A helical surface covered in long, charged and polar side chains poses an awkward chemical problem for a binder. Such groups are flexible and well solvated, so a partner has to repay the water it displaces with hydrogen bonds, complementary charge or close packing. The site examined here, on a bacterial coiled coil domain-containing protein, was of this kind, and the binder was a nanobody of 121 residues, numbered sequentially along its chain. Structures and outcomes alike were computed, so every effect on binding, however plausible, remains a prediction.

The target had the sequence: MNREQYIDNMAAKLKEWNAEVEKLEAKAQRAGTDAKKEISKEIQELRTKKNVAQDKLDDVKEAGEDAWKELQTEAEDAFEDIKSALDNAVNRFEDI

The starting nanobody had the sequence: QVQLVESGGGSVQAGGSLRLSCAASGVTDSINAMGWFRQAPGKQREFVAAIASGSGSTYYADSVKGRFTITRDNAKNTMYLQMDSLKPEDTAVYYCNAVEFPLDEDPQDYWGQGTQVTVSS

A model of the two together, with the target as the first chain:
């Protein structure tokens, strides 16, 4: 996989996951007080993880052709972290 | 401070249409979603429709799907609810709502004053 393909794939994943976070926000908007607070905690955590993943993708973009592969492990770790947290949140609030 | 002002309510016969507007001021990048709720006499306030601040994705209560359309004009900071094929059951006070999910705080709701919609058979 070349650098451009890698960046495009990661950016597409972030866009997809951002859409899933927005679905959780919509669920929280229509939820009662207690459920809204619970969903809000997960949204806050997911946003933090999304920001970390975006920062790692930006690092890959800035590194250029000669150095970007050295950043792949950190970027992939951040992406797996948000993917796991998002999957858990979607499952936990599936019935809302 | 977020302030929401509804307009466009009124009386209409069944099958008719109305368009509600919600003008927002003080809206910041911290507002995550906006939407409409309604409350009929003697009933609890219920969700009608929402629009996400980022993607613009829309969500509707089952009772209004296919009849109501929520939109947003970002240049005017105004949200709209187009209500078509109105039924007497749609009679209610309609409220504009915005919600914010701050990182270290409880979620914050903002509400407008409400606008009356009356649908006659």
């Amino acid at each position: 996989m070349n650098r451009e393909q890698y960046i495009d794939n990661m950016a597409a994943k972030l866009k997809e996951w951002n859409a899933e976070v927005e679905k959780l926000e919509a669920k929280a908007q229509r939820a009662g007080t207690d459920a809204k607070k619970e969903i809000s905690k997960e949204i806050q955590e997911l946003r933090t993880k999304k920001n970390v993943a975006q920062d790692k993708l930006d690092d890959v973009k800035e590194a250029g052709e000669d150095a970007w592969k050295e950043l792949q492990t950190e970027a992939e770790d951040a992406f797996e972290d948000i993917k796991s947290a998002l999957d858990n949140a979607v499952n936990r609030f599936e019935d809302i | 401070q977020v302030q929401l002002v509804e307009s466009g309510g009124g009386s209409v016969q069944a099958g008719g249409s109305l368009r509600l507007s919600c003008a927002a001021s003080g809206v910041t990048d911290s507002i995550n979603a906006m939407g409409w709720f309604r409350q009929a006499p003697g009933k609890q306030r219920e969700f009608v429709a929402a629009i996400a601040s980022g993607s613009g994705s829309t969500y509707y209560a089952d009772s209004v799907k296919g009849r109501f359309t929520i939109t947003r004009d970002n240049a005017k900071n105004t949200m709209y609810l187009q209500m078509d094929s109105l039924k007497p059951e749609d009679t209610a006070v309609y409220y504009c709502n915005a919600v914010e999910f701050p990182l270290d705080e409880d979620p914050q709701d903002y509400w407008g004053q409400g606008t009356q919609v009356t649908v006659s058979s």

In the starting model, CDR1 and CDR2 lay against the target's E22, K23, E25 and A26, while framework F47 rested on target R30. CDR3 ran from target Q29 across K36, K37 and S40 to Q44 and R47. Each mutant was built on, and compared with, the best design so far, here called the working design.

Replacing D with W at position 109, in CDR3, was predicted to destabilize the complex severely. The aspartate had formed a salt bridge with target K36, and the mutant could not be placed on the target with confidence. A bulky, neutral indole cannot pair with the lysine as a carboxylate does, which probably explained the loss.

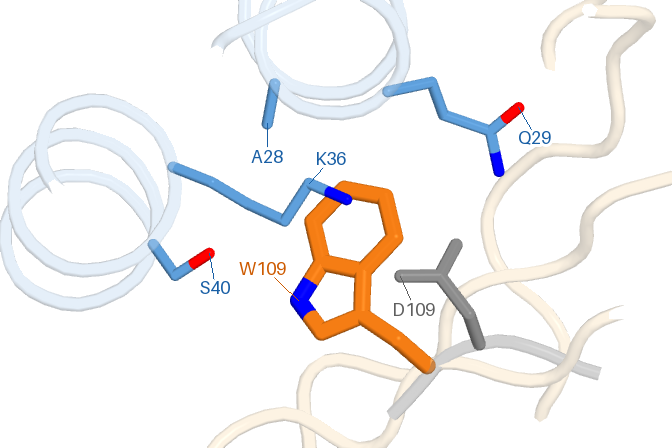
D to W at position 109 beside target K36 and S40, with the old side chain in gray, the new one in orange and target residues in blue. Dashes in these pictures mark polar contacts in a single prediction; the description keeps to bonds found in a majority of the models.

A mutant combining A to L at position 33 with F to H at position 101 ranked far worse. In CDR1, A33 had only grazed target Q29, whereas F101 in CDR3 had packed against target E25, A28, S40 and I43 and hydrogen bonded to R47 through its backbone. No reliable binding geometry emerged. The more polar histidine may have suited that patch poorly, although the two replacements were not separated.

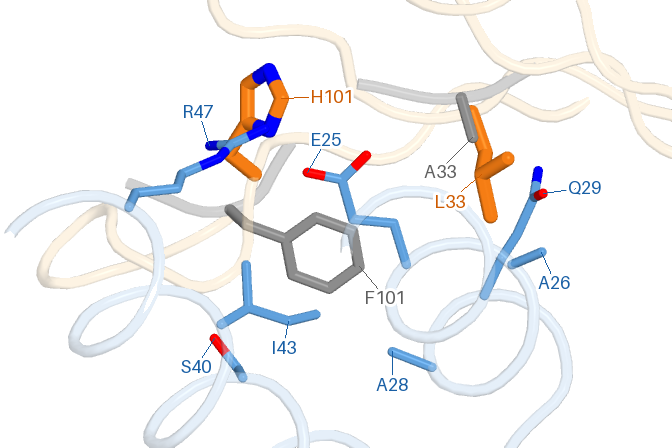
A to L at position 33 and F to H at position 101, laid onto the earlier design's pose near target E25, A28, Q29 and I43.

With G to K at position 35 and S to Y at position 55, computed binding went down sharply. G35 in CDR1 had lain at the margin of target Q29, and S55 in CDR2 had hydrogen bonded to target E22 through both backbone and side chain. The mutant's position on the target was uncertain, and either replacement could have disturbed the local fit.

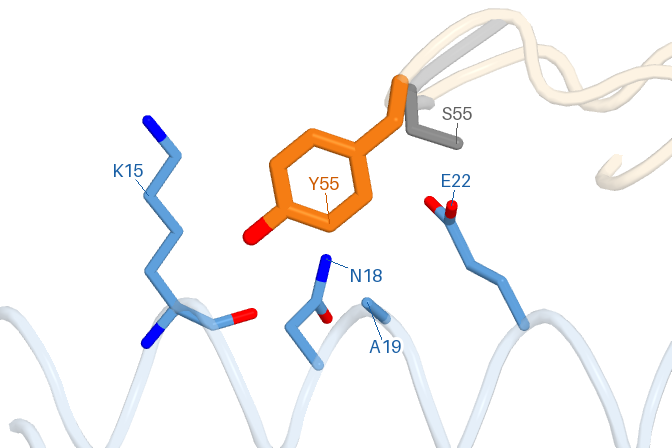
S to Y at position 55, laid onto the earlier design's pose near target N18, A19 and E22.

The pairing of M to G at position 34 with P to D at position 107 was expected to reduce affinity greatly. M34 in CDR1 had scarcely met target Q29, but P107 in CDR3 had nestled against target K36, K37 and S40. With no dependable model of the complex, the loss could have reflected either that packing or the nanobody's own core, where residue 34 usually points.

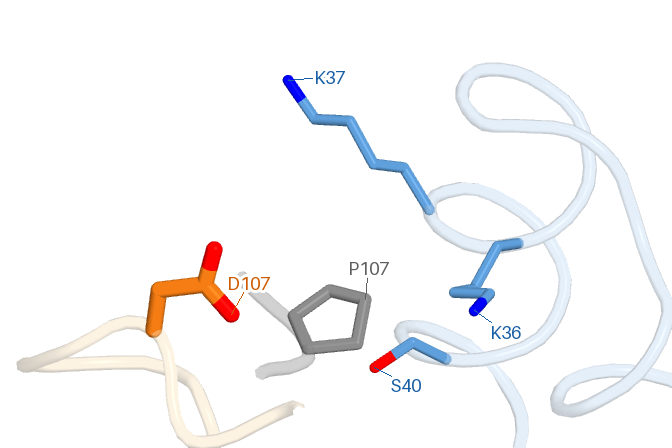
P to D at position 107, laid onto the earlier design's pose beside target K36, K37 and S40.

A to Y at position 33, together with D to L at position 109, was predicted to impair binding badly. The mutant placed a large ring where alanine had brushed target Q29 and removed the carboxylate that paired with target K36. It found no well-defined placement. The result agreed with a need for charge at 109, though the tyrosine may also have contributed.

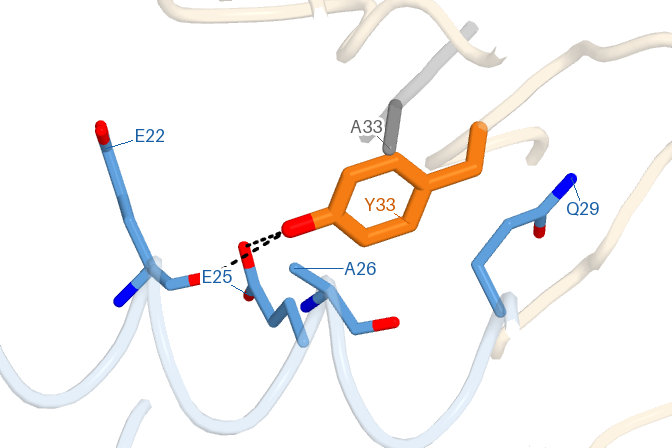
A to Y at position 33 near target E22, E25, A26 and Q29.

The single replacement of D with Q at position 106 ranked worse. This CDR3 aspartate had packed against target K37 and formed a salt bridge with it, and the mutant could not be modelled convincingly in the complex. Glutamine is polar but neutral, so the likely cost was the loss of negative charge near the target's lysines.

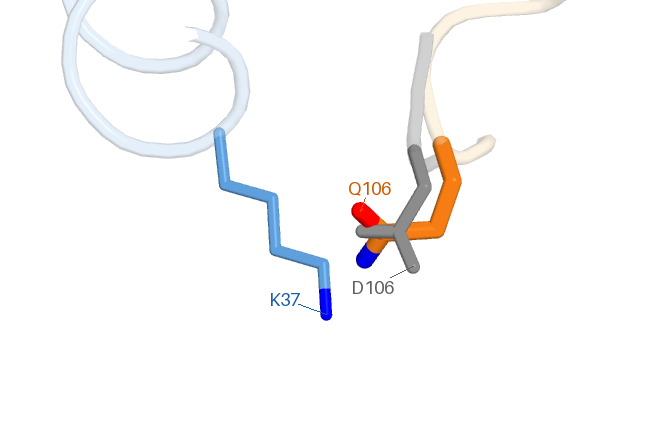
D to Q at position 106 beside target K37.

Computed binding was essentially unchanged by V to I at position 99 and D to E at position 106. In CDR3, I99 kept the valine's packing on target Q29 and also reached K36. E106 lost the salt bridge and only skimmed target K37 and Q44, while the binder's P107 drew away from K37. The added packing may have offset these losses, or a nearby negative charge may have sufficed without direct pairing. Neither replacement was kept.

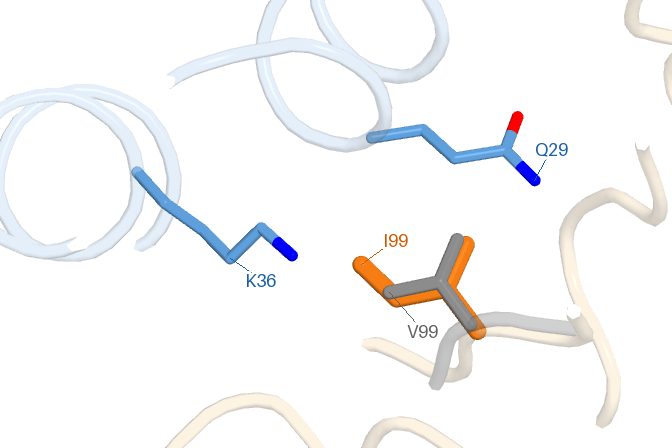
V to I at position 99 beside target Q29 and K36.

A to L at position 33, combined with E to Q at position 105, was predicted to stabilize the complex, and this mutant became the working design. Where alanine had hardly reached the target, leucine packed on E25 and A26. Q105 in CDR3 retained the glutamate's backbone hydrogen bond to target Q44. Elsewhere, framework F37 settled against target Q29, and the binder's S57 and Y59 gained hydrogen bonds to E22, while S55 lost its backbone bond to that residue. Leucine plausibly filled a gap over the helix, but the credit belonged to the pair. Its presence here did suggest that H101 had been the liability in the earlier mutant carrying L33.

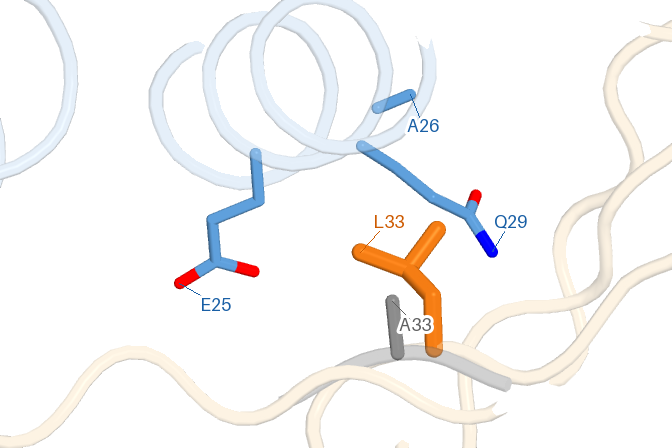
A to L at position 33 beside target E25, A26 and Q29.

Made alone on this new background, P to D at position 107 was expected to reduce affinity drastically. The proline's packing on target K36, K37 and S40 gave way to an unresolved interface. An acid might seem a natural partner for lysines, but this position apparently needed the ring, which both offers a nonpolar face and stiffens the loop.

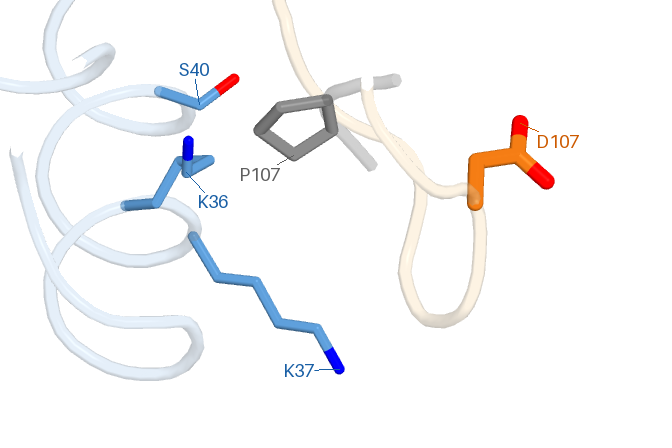
P to D at position 107, laid onto the earlier design's pose against target K36, K37 and S40.

N to S at position 32 left the ranking about where it had been. The CDR1 asparagine had packed on target E25 and hydrogen bonded to it, whereas the shorter serine made only marginal contact. That bond seemed to be worth little, perhaps because water could replace it, and N32 stayed.

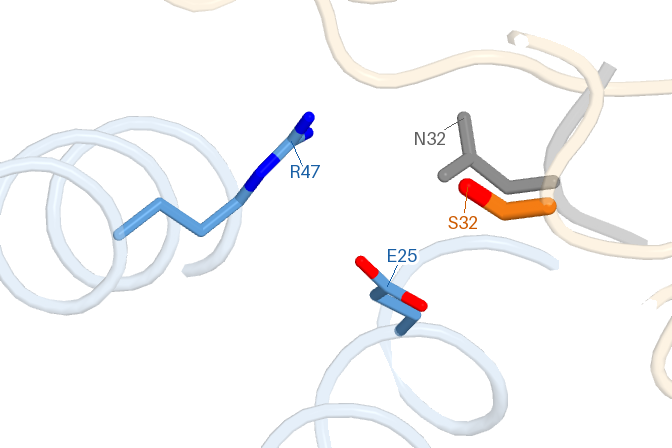
N to S at position 32 near target E25 and R47.

No appreciable change in binding was predicted for L to A at position 103 with D to N at position 104. In CDR3, L103 had packed on target R47 and made a backbone hydrogen bond to Q44, while alanine merely brushed Q44. Residue 104 stayed at the fringe of Q44 in both forms. Neither the leucine's bulk nor the aspartate's charge appeared essential, and the pair was not adopted.

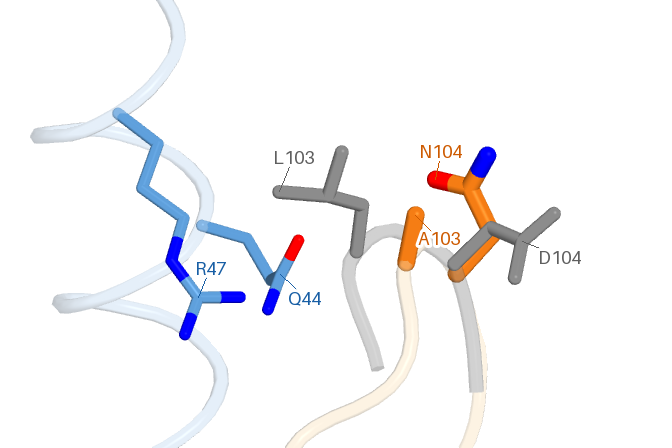
L to A at position 103 and D to N at position 104 near target Q44 and R47.

Computed binding fell steeply with D to Y at position 109. The salt bridge to target K36 was again removed, and again no trustworthy complex was obtained. A hydroxyl group was evidently no substitute for the carboxylate, although tryptophan, leucine and tyrosine had all added bulk as well as removing charge.

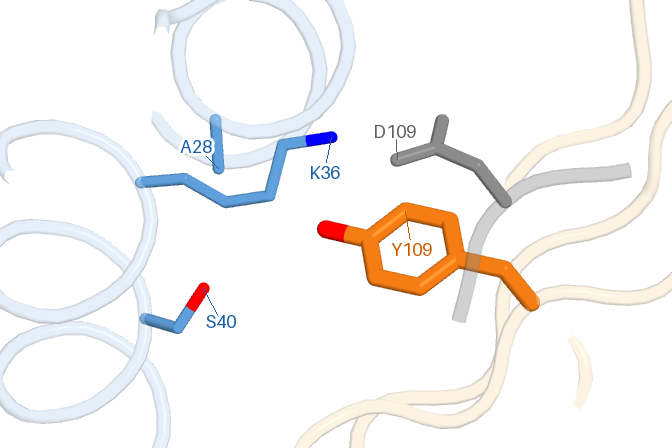
D to Y at position 109 near target A28, K36 and S40.

The mutant carrying L to I at position 33 and A to H at position 50 ranked much worse. I33 packed on target A26 and Q29 instead of E25 and A26, and H50 in CDR2 pressed on A26 where alanine had only approached Q29. The binder's Y59 lost its packing on A26, and both S57 and Y59 lost their hydrogen bonds to target E22, although S55 regained its backbone bond. Crowding around A26 may have displaced CDR2, but neither replacement could be singled out.

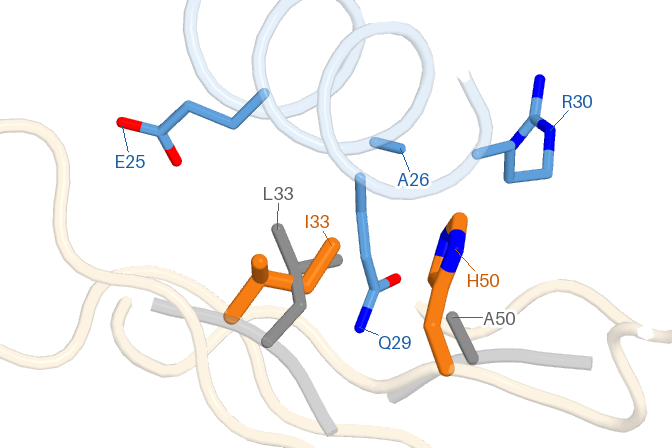
L to I at position 33 and A to H at position 50 near target E25, A26, Q29 and R30.

G to A at position 35 and S to A at position 55 were together predicted to impair binding severely. Small as they were, they added a methyl group close to target Q29 and deleted the hydroxyl that bonded to target E22, and the binding mode became uncertain. Since these positions had only been changed together, either might have been the sensitive one.

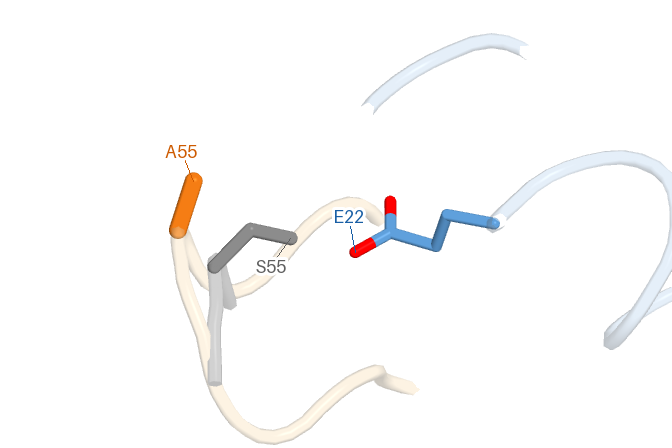
S to A at position 55, laid onto the earlier design's pose beside target E22.

Replacing L with N at position 103 was expected to enhance affinity, and the mutant was carried forward as the working design. Asparagine exchanged the leucine's packing on target R47 and its backbone bond to Q44 for a hydrogen bond to R47. The binder's N32 meanwhile lost its bond to target E25. An amide oxygen is a good acceptor for arginine, which would explain why asparagine helped where alanine, in its double mutant, had not.

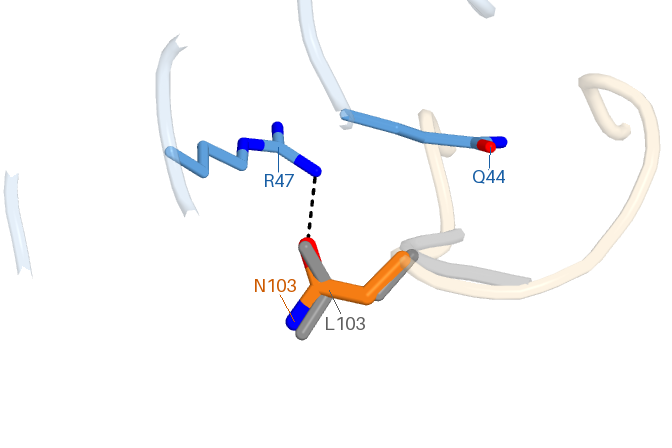
L to N at position 103 beside target Q44 and R47.

P to D at position 102, in CDR3, was predicted to destabilize the complex markedly. Aspartate preserved the proline's backbone hydrogen bond to target Q44, and the binder's L33 gained packing on Q29, but neighboring F101 lost its backbone bond to R47. These modest shifts did not fully explain so large a drop. The proline may have held the loop in the shape needed to meet the helix.

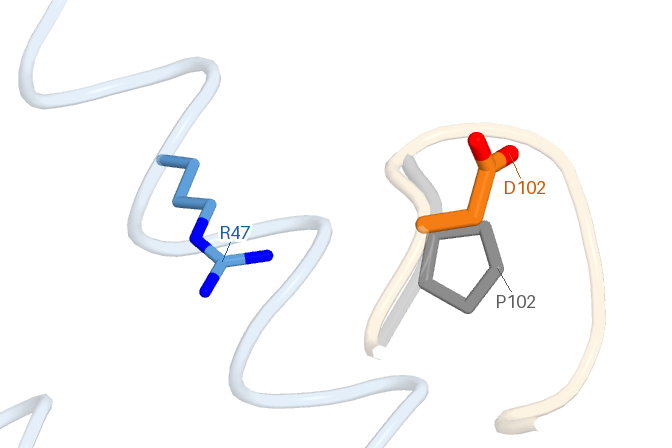
P to D at position 102 near target R47.

The best design overall therefore carried A to L at position 33, E to Q at position 105 and L to N at position 103. It ranked far better than the starting nanobody, with an interface predicted at moderate confidence.

Its sequence was: QVQLVESGGGSVQAGGSLRLSCAASGVTDSINLMGWFRQAPGKQREFVAAIASGSGSTYYADSVKGRFTITRDNAKNTMYLQMDSLKPEDTAVYYCNAVEFPNDQDPQDYWGQGTQVTVSS

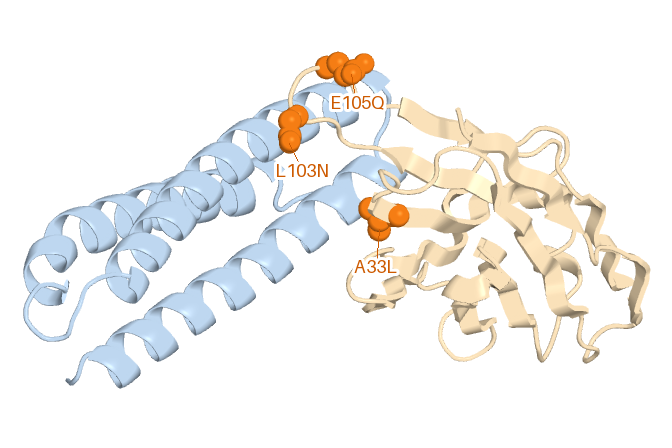
The whole final complex, with the target in pale blue, the binder in pale orange and the side chains that differ from the start as orange spheres.

Taken together, the predictions favored a binder with acidic side chains facing the target's lysines: aspartate at 109 for K36 and a negative charge at 106 near K37. They favored prolines at 102 and 107, where aspartate was poorly tolerated despite nearby basic residues, and an asparagine at 103 to hydrogen bond with R47. The preferred models also had phenylalanine at 101 on target E25 and A28, leucine at 33 on E25 and A26 (gained alongside Q105), and hydroxyl-bearing residues at 55, 57 and 59 around E22, although none of these was tested alone. Positions 32 and 104 appeared more forgiving. The predictions argued against bulky neutral residues at 109 and, less conclusively, against histidine at 101, larger side chains at 35 and 50, and the loss of serine at 55.